# Substitutions in a minibinder against a radical SAM domain protein

The target is a radical SAM core domain-containing protein from a marine sediment metagenome; the sequence used may be a single domain of it. The binding site centres on an exposed target strand, flanked by a hydrophobic helix face and several loops. The binder is an 84-residue miniprotein rich in β-strands.

Target sequence: MAAIELVRKDGLALPTVYNTGGYDLVETLKLLEGFIDIYMPDMKYADSAVAQELSTAPDYPQVNREAVKEMHRQVGDLQTEKGVATRGLLVRHLVLPNRLAGSFEIIDFLAEEISGKTAINIMDQYRPCYKASSHTKINRRPTIEEFESVRQYAIEKGLNVLL

Starting binder sequence: GKKYKVKVFPFYDDDNGIIIVIIIIRFPDGKRYAIINIIDADDPGYFDSSAILIYDGKTIIIDIDIYYDPKDKKVDVDPSVRER

In silico complex, binder last:
Amino acid sequence: MAAIELVRKDGLALPTVYNTGGYDLVETLKLLEGFIDIYMPDMKYADSAVAQELSTAPDYPQVNREAVKEMHRQVGDLQTEKGVATRGLLVRHLVLPNRLAGSFEIIDFLAEEISGKTAINIMDQYRPCYKASSHTKINRRPTIEEFESVRQYAIEKGLNVLL
Amino acid sequence: GKKYKVKVFPFYDDDNGIIIVIIIIRFPDGKRYAIINIIDADDPGYFDSSAILIYDGKTIIIDIDIYYDPKDKKVDVDPSVRER
């Protein structure tokens, strides 16, 4: 609460962004309700076994999906006014090689269970310079075809693709 | 220099085992955003992320590099701002 008080004291009209890896409990998010204008979660993995291998968090996909549902309930779809984002959900997703992230399943979830207009930033850059946390990561980037197939699928499902 | 001014405020919540890192960015016209990051205090290491803001019709990327060492209870945050 002290951290939220700092944000409130520093500006009543100060837009507040919650930047997260997406591994958030719904109970914790409910404590933030009314204080967050823009939720910016990752959605990293659709598959529990991949989440176990890459992040040692086999429940990540379940926790992540429930978190995104709660975030969207609080703030809705991304809205802009005169070129400025003011409120809403903006999902970030990094495409991994060999369909390891489950990108199509994540897109289906967003379109079918969250909103057909969910804002998503689809990324293709795996940074090979990660030093402390990246020993188990795939050593290649996704191909242009791997990336583009995910991006096109999101467009075909109607999502608000922010590339 | 920078067009943007950035301040960082770490808050240690020992009861919940988390560190709350608030980054306040001030745009050249005086408007401000608060960006909240939460870190597991039991998970030491290097965390990087990028917040994406749409402001003045431009995409603003705030690269957030956070290093936490639980042995020293130190958080080092190195934010940087770029436009696309």

In the starting model, binder strand 3 pairs with the target backbone from P15 to N19, and binder strands 1 and 2 cover target helix residues A3, L6 and V7. Binder strand 5 and the following loop form backbone hydrogen bonds with target A85 and G83.

All structures and effects described here come from computational prediction, with nothing measured. Every substitution is in the binder, and each round is built on and compared with the current lead, the best design up to that point.

## Round 1: N16R+Y33F

Binder N16, in a loop, has no stable contact with the target. Y33, on strand 3, lies against target P15 and hydrogen-bonds to the backbone of target A85. Predicted affinity rises, and the variant becomes the current lead.

F33 keeps the P15 contact without the hydrogen bond, while R16 stays clear of the target. A plain aromatic ring may suit this nonpolar patch, but the two substitutions cannot be credited separately.

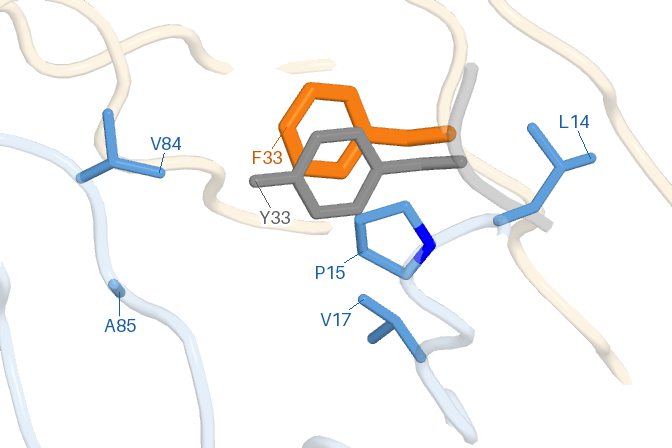
Y33F near target L14, P15, V17, V84 and A85, with the old side chain in gray, the new one in orange and target residues in blue. Dashes in these pictures mark polar contacts in a single prediction; only those that persist from model to model count as bonds in the text.

## Round 2: I35L

Binder I35, in the middle of strand 3, only grazes target V17 and N19. With leucine here, predicted affinity falls sharply, and I35 is retained.

The model cannot place this variant on the target with confidence. Isoleucine branches at the β-carbon and favors strand geometry more than leucine does, so it may help hold the pairing strand in shape.

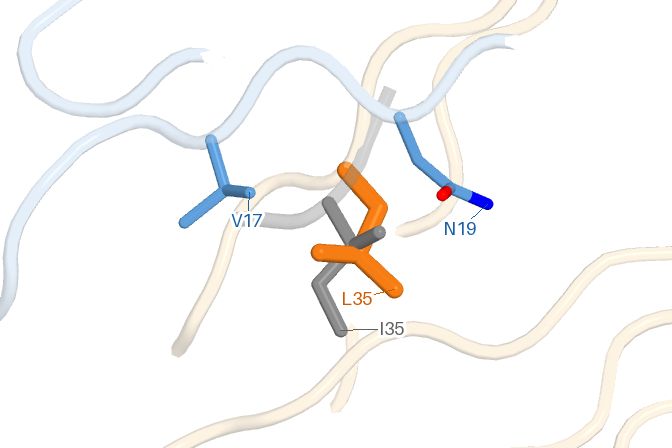
I35L beside target V17 and N19.

## Round 3: A51P

Binder A51, in the loop before strand 5, makes marginal contact with target N19, M40 and R92. The substitution brings a large rise in predicted affinity and is carried forward.

P51 rests against target N19, and binder I35 now packs against target V17. Contacts from binder F11 to target A3 and from binder T59 to target L163 are lost. Proline restricts backbone rotation and plausibly fixes the loop in a shape that fits beside the target strand.

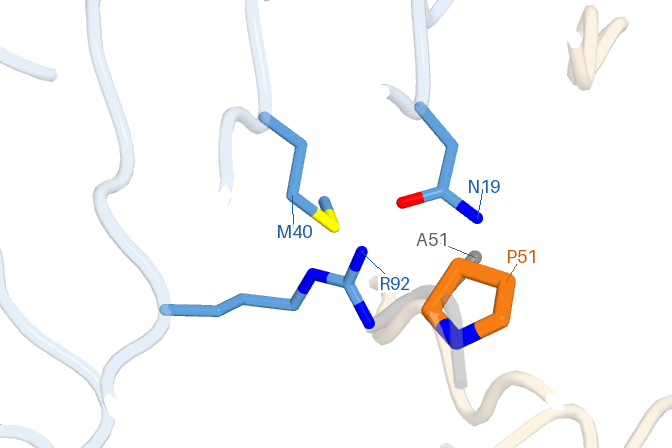
A51P with target N19, M40 and R92.

## Round 4: S50D

Binder S50, in the same loop, lightly brushes target R92. Predicted affinity falls steeply with aspartate, so the current lead stands.

D50 approaches target R92 and R127 but forms a stable salt bridge with neither. Binder I35 and I54 lose their packing against target V17 and L162, respectively. The carboxylate may give up water without finding a well-placed partner, or it may disturb the loop.

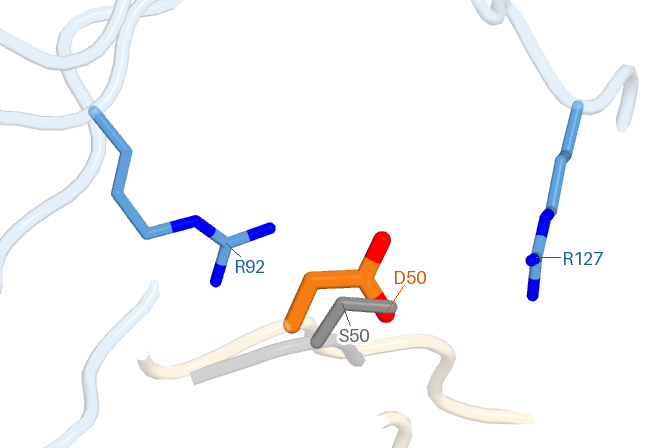
S50D near target R92 and R127.

## Round 5: D56P

Binder D56, in the loop after strand 5, forms a backbone hydrogen bond with target G83. Predicted affinity falls, and the substitution is dropped.

P56 touches target L78, T80, A85 and L162, but the bond to G83 is gone and the binder shifts, losing contacts with target V17, N19 and L90. Proline has no amide hydrogen and little backbone freedom, so it probably cannot support the pairing that this loop makes.

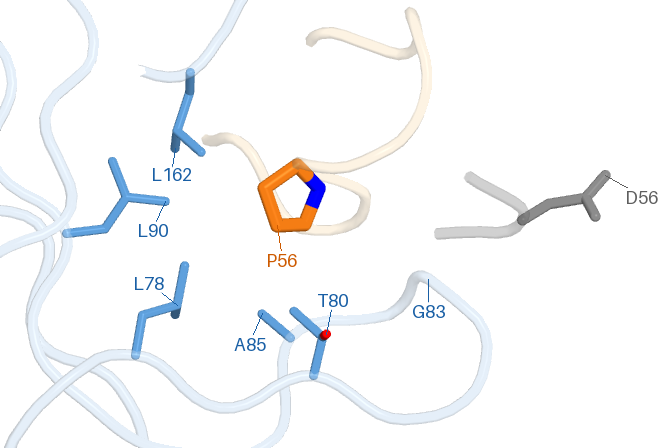
D56P with target L78, T80, G83, A85, L90 and L162, the old binder superimposed on the new pose.

## Round 6: Y55F

Binder Y55, on strand 5, leans on target V84. Predicted affinity is essentially unchanged, and the current lead keeps its tyrosine.

F55 makes the same contact. The ring appears to do the packing, with little contribution from the hydroxyl.

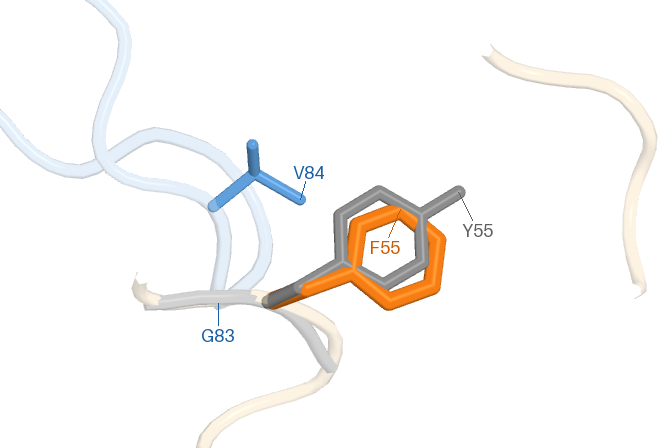
Y55F next to target G83 and V84.

## Round 7: I38M+S49T

Binder I38, on strand 3, packs against target Y18, and S49, on strand 4, hydrogen-bonds to target N19. The pair leaves predicted affinity about level and is not adopted.

M38 reaches target Y18 and T20 and pairs with the N19 backbone. T49 makes hydrogen bonds with target N19, R92 and D42 and touches M123, while binder I66 and Y68 meet target C129 and Y130. These added contacts bring no net benefit, and opposing effects of the two substitutions cannot be excluded.

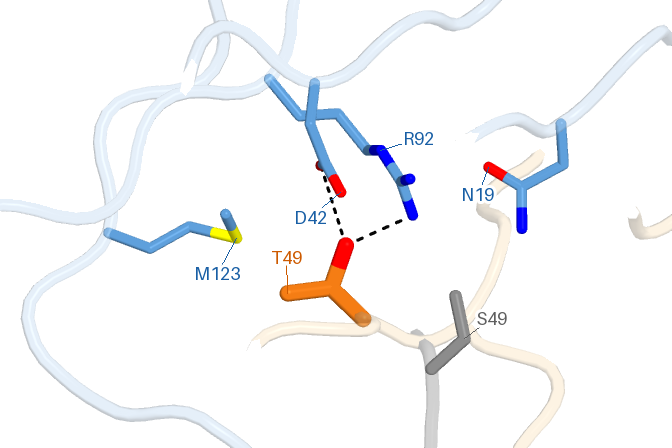
S49T among target N19, D42, R92 and M123.

## Round 8: S80D+V81A

Binder S80 and V81 lie on strand 7, and neither makes lasting contact with the target. Predicted affinity falls by a wide margin, and both substitutions are discarded.

D80 and A81 also sit away from the target, yet the interface rearranges. Packing on target V17 and L162 is lost, while binder F9 and F11 gain contacts with the target helix. An indirect effect through the binder's fold is plausible, as both new residues are poorer strand formers.

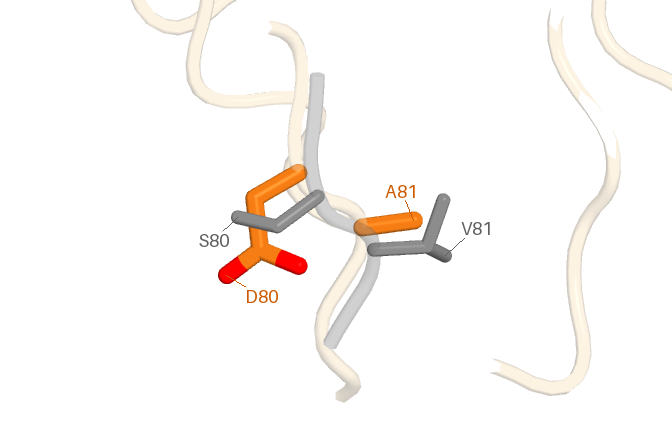
S80D+V81A, with no target residue close enough to be drawn.

## Round 9: A34S+G57V

Binder A34, on strand 3, packs against target L14 and T16 and pairs with the backbone of P15 and V17. G57, in the loop after strand 5, has a backbone hydrogen bond with target G83. A large fall in predicted affinity follows, leaving the current lead in place.

S34 touches target V7 and keeps the pairing with V17, but not with P15. V57 loses G83, and binder I54 no longer packs on target A85 or L162. Serine may be too polar for its hydrophobic surroundings, and valine may resist a turn that glycine allows. Either or both could be responsible.

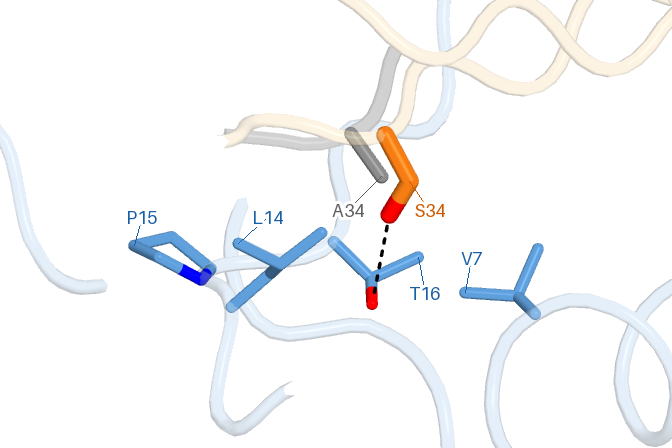
A34S with target V7, L14, P15 and T16.

## Round 10: Y46R

Binder Y46, on strand 4, lies against target Y130. Predicted affinity holds steady, and arginine is not carried forward.

R46 leaves Y130 and only skims target K44 and S55. Binder I36 gains a contact with target I4, and binder S49 gains a hydrogen bond to target D42. The peripheral aromatic contact seems dispensable, or is offset by these adjustments.

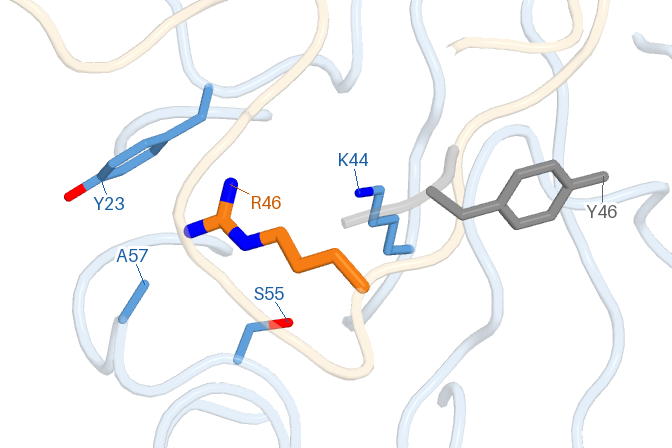
Y46R near target Y23, K44, S55 and A57, the old binder superimposed on the new pose.

## Round 11: F33L+R84L

Binder F33 covers target P15, and R84, the binder's last residue, hydrogen-bonds to the backbone of target L163. Predicted affinity falls markedly, and neither substitution is kept.

L33 contacts target L14 in place of P15, and L84 has no stable partner. The binder shifts, and its I24, R32 and A34 all lose contact with target L14. Removing the ring from P15 could unseat this end of strand 3, although this round cannot separate that from the change at the terminus.

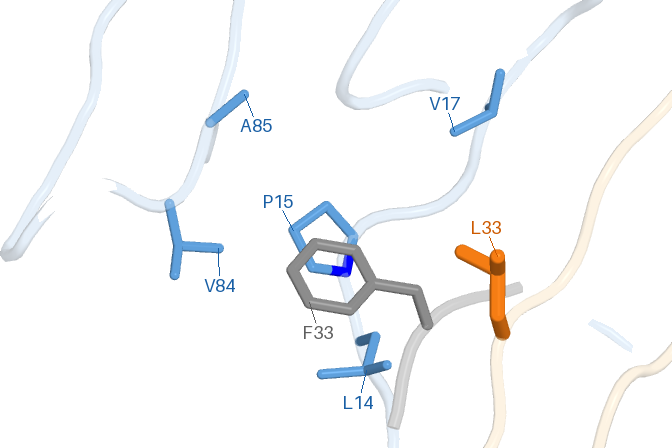
F33L with target L14, P15, V17, V84 and A85.

## Round 12: F33V

Here binder F33, which packs against target P15, is replaced on its own. Valine makes predicted affinity fall, so phenylalanine stays.

V33 still touches P15, but binder I35 loses target V17 and binder I52 loses target M40. Together with round 11, this suggests that a broad aromatic face seats the strand better than a smaller aliphatic side chain.

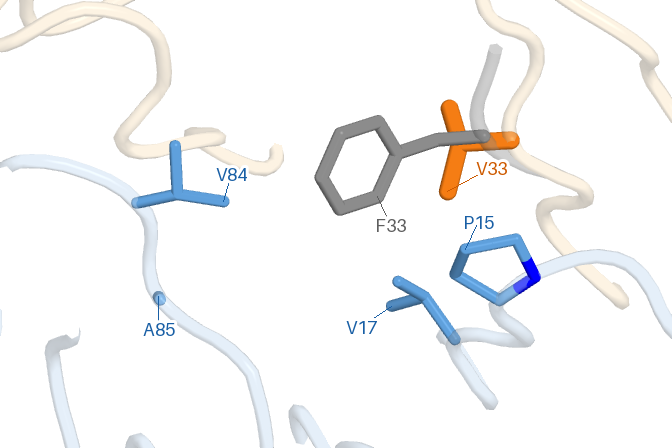
F33V near target P15, V17, V84 and A85.

## Round 13: S49T+T59I

Binder S49 hydrogen-bonds to target N19, while T59, on strand 6, has no consistent target contact. Predicted affinity rises, making this variant the current lead.

T49 hydrogen-bonds to both target N19 and R92, and I59 packs against target L163. Threonine keeps a hydroxyl while favoring strand geometry, and isoleucine offers the leucine a nonpolar partner. S49T gave no net gain alongside I38M in round 7, but neither substitution is tested alone, so the credit remains unassigned.

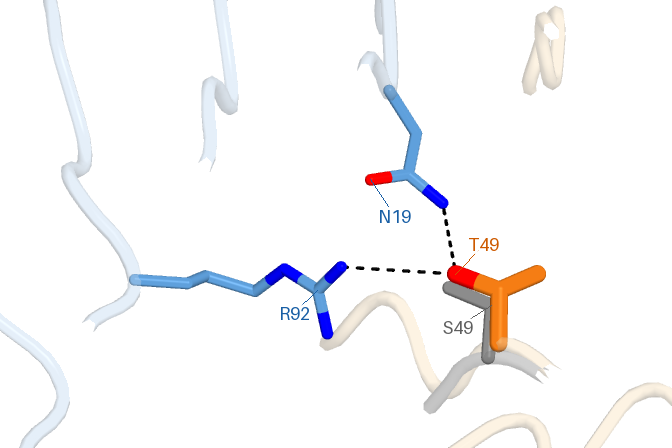
S49T beside target N19 and R92.

## Round 14: D15E

Binder D15 sits in a loop with no persistent target contact. There is no appreciable change in predicted affinity, and D15 remains.

E15 does not engage the target either. A slightly longer side chain of the same charge would be expected to matter little here.

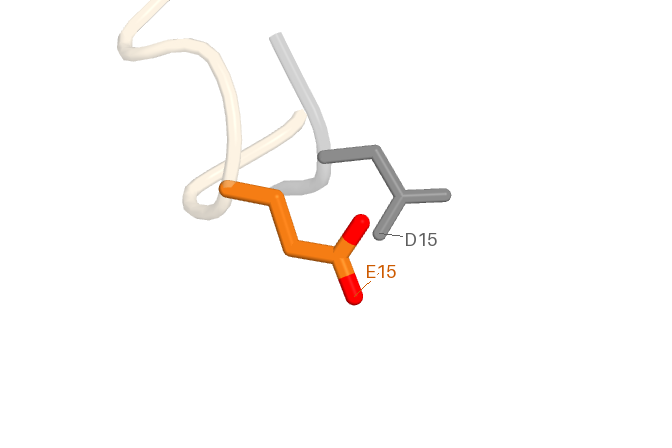
D15E, with the old binder superimposed on the new pose and no target residue close enough to be drawn.

## Round 15: V6A+I25V

Binder V6, on strand 1, and I25, on strand 2, both lack stable target contacts. Predicted affinity falls, and the pair is set aside.

The smaller side chains likewise stay off the target. Binder I35 loses target V17, I38 loses its backbone bond with target N19, and contacts along the target helix are reshuffled. Looser packing within the binder could be the cause, but the contacts do not establish this.

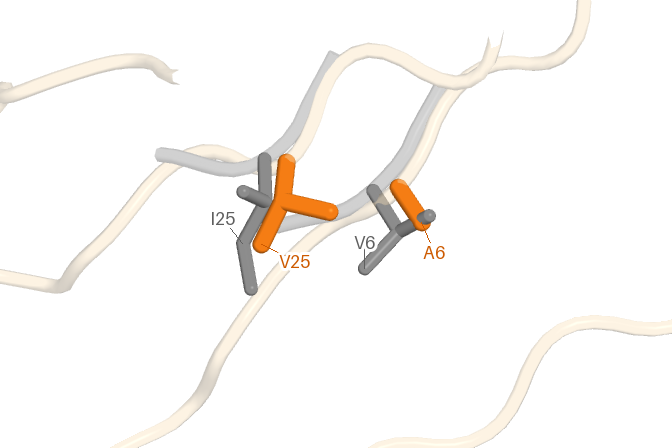
V6A+I25V, with no target residue near enough to be shown.

## Round 16: V81A

Binder V81, on strand 7, has no lasting target contact and is now changed without S80D. The fall in predicted affinity is large, and valine is retained.

A81 makes no stable contact, and the one notable difference is that binder F33 gains target V84, so the contacts do not explain the result. V81A alone is enough for a loss like that in round 8, perhaps because valine supports the binder's fold.

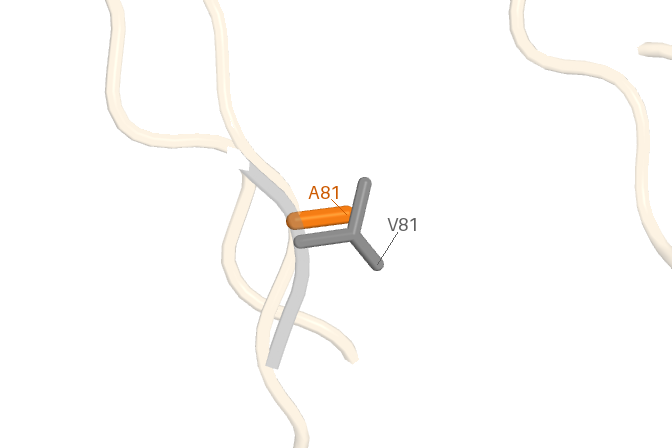
V81A, with no target residue close enough to appear.

## Round 17: R84L

In the current lead, binder R84 packs against target L163. Predicted affinity stays about the same, and the current lead is unchanged.

L84 preserves the contact, so the arginine's charge seems unnecessary. This points to F33L as the likelier cause of the loss in round 11, although that round started from an earlier design.

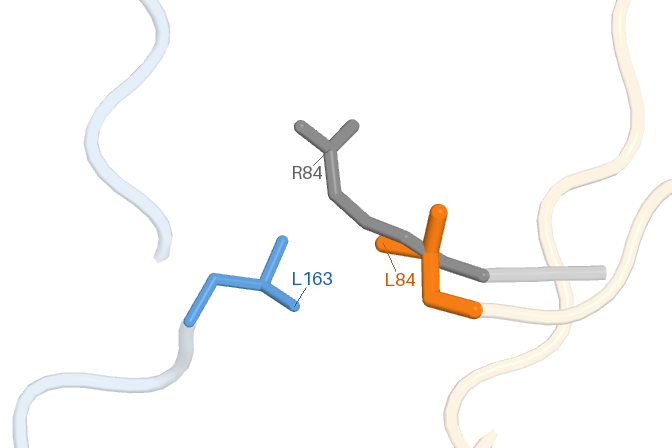
R84L next to target L163.

## Round 18: L53K

Binder L53, on strand 5, makes only slight contact with target V17. With lysine, predicted affinity falls substantially, and the substitution is not taken up.

K53 hydrogen-bonds to target N121 and packs against N121 and L163. However, the binder shifts, breaking the hydrogen bonds from its T49 to target N19 and R92 and pulling its P51 off N19. A charge at this nonpolar position probably forces a rearrangement that costs more than the new bond returns.

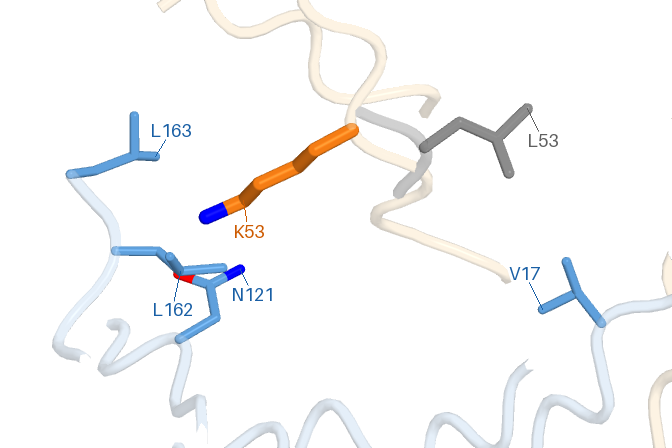
L53K with target V17, N121, L162 and L163.

## Final design

The best design overall is the round 13 variant, N16R+Y33F+S49T+A51P+T59I. Its modelled interface is confident, and its predicted affinity is far above that of the starting binder.

Final binder sequence: GKKYKVKVFPFYDDDRGIIIVIIIIRFPDGKRFAIINIIDADDPGYFDTSPILIYDGKIIIIDIDIYYDPKDKKVDVDPSVRER

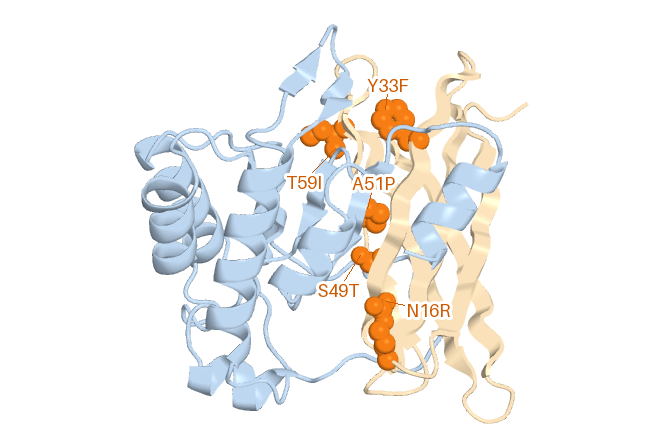
The final complex, with the target in pale blue, the binder in pale orange and side chains that differ from the start as orange spheres.

## What the predictions favor at this site

The predictions favor a binder strand paired with the target backbone from P15 to N19, through binder A34, I36 and I38. Along it, they prefer an aromatic ring at position 33 over target P15 and isoleucine at 35 against target V17. Small, nonpolar alanine at 34 also appears suitable, although it was changed only in a pair. Binder F11, I22 and I24 supply hydrophobic cover for the target helix and L14.

Around target N19 and R92, the favored arrangement is a small hydroxyl-bearing residue at binder position 49, serine rather than aspartate at 50, and proline at 51. Binder strand 5 is best kept hydrophobic from 52 to 54, with an aromatic ring at 55 against target V84. Positions 56 and 57 should preserve backbone bonding to target G83, and isoleucine at 59 complements target L163. Binder positions 15, 46 and 84 tolerate the single changes tried.

The predictions argue against charge at binder positions 50 and 53, proline at 56, and trimming hydrophobic residues away from the interface, especially V81. New contacts offer little when they displace the central pairing or the contacts around target V17 and N19.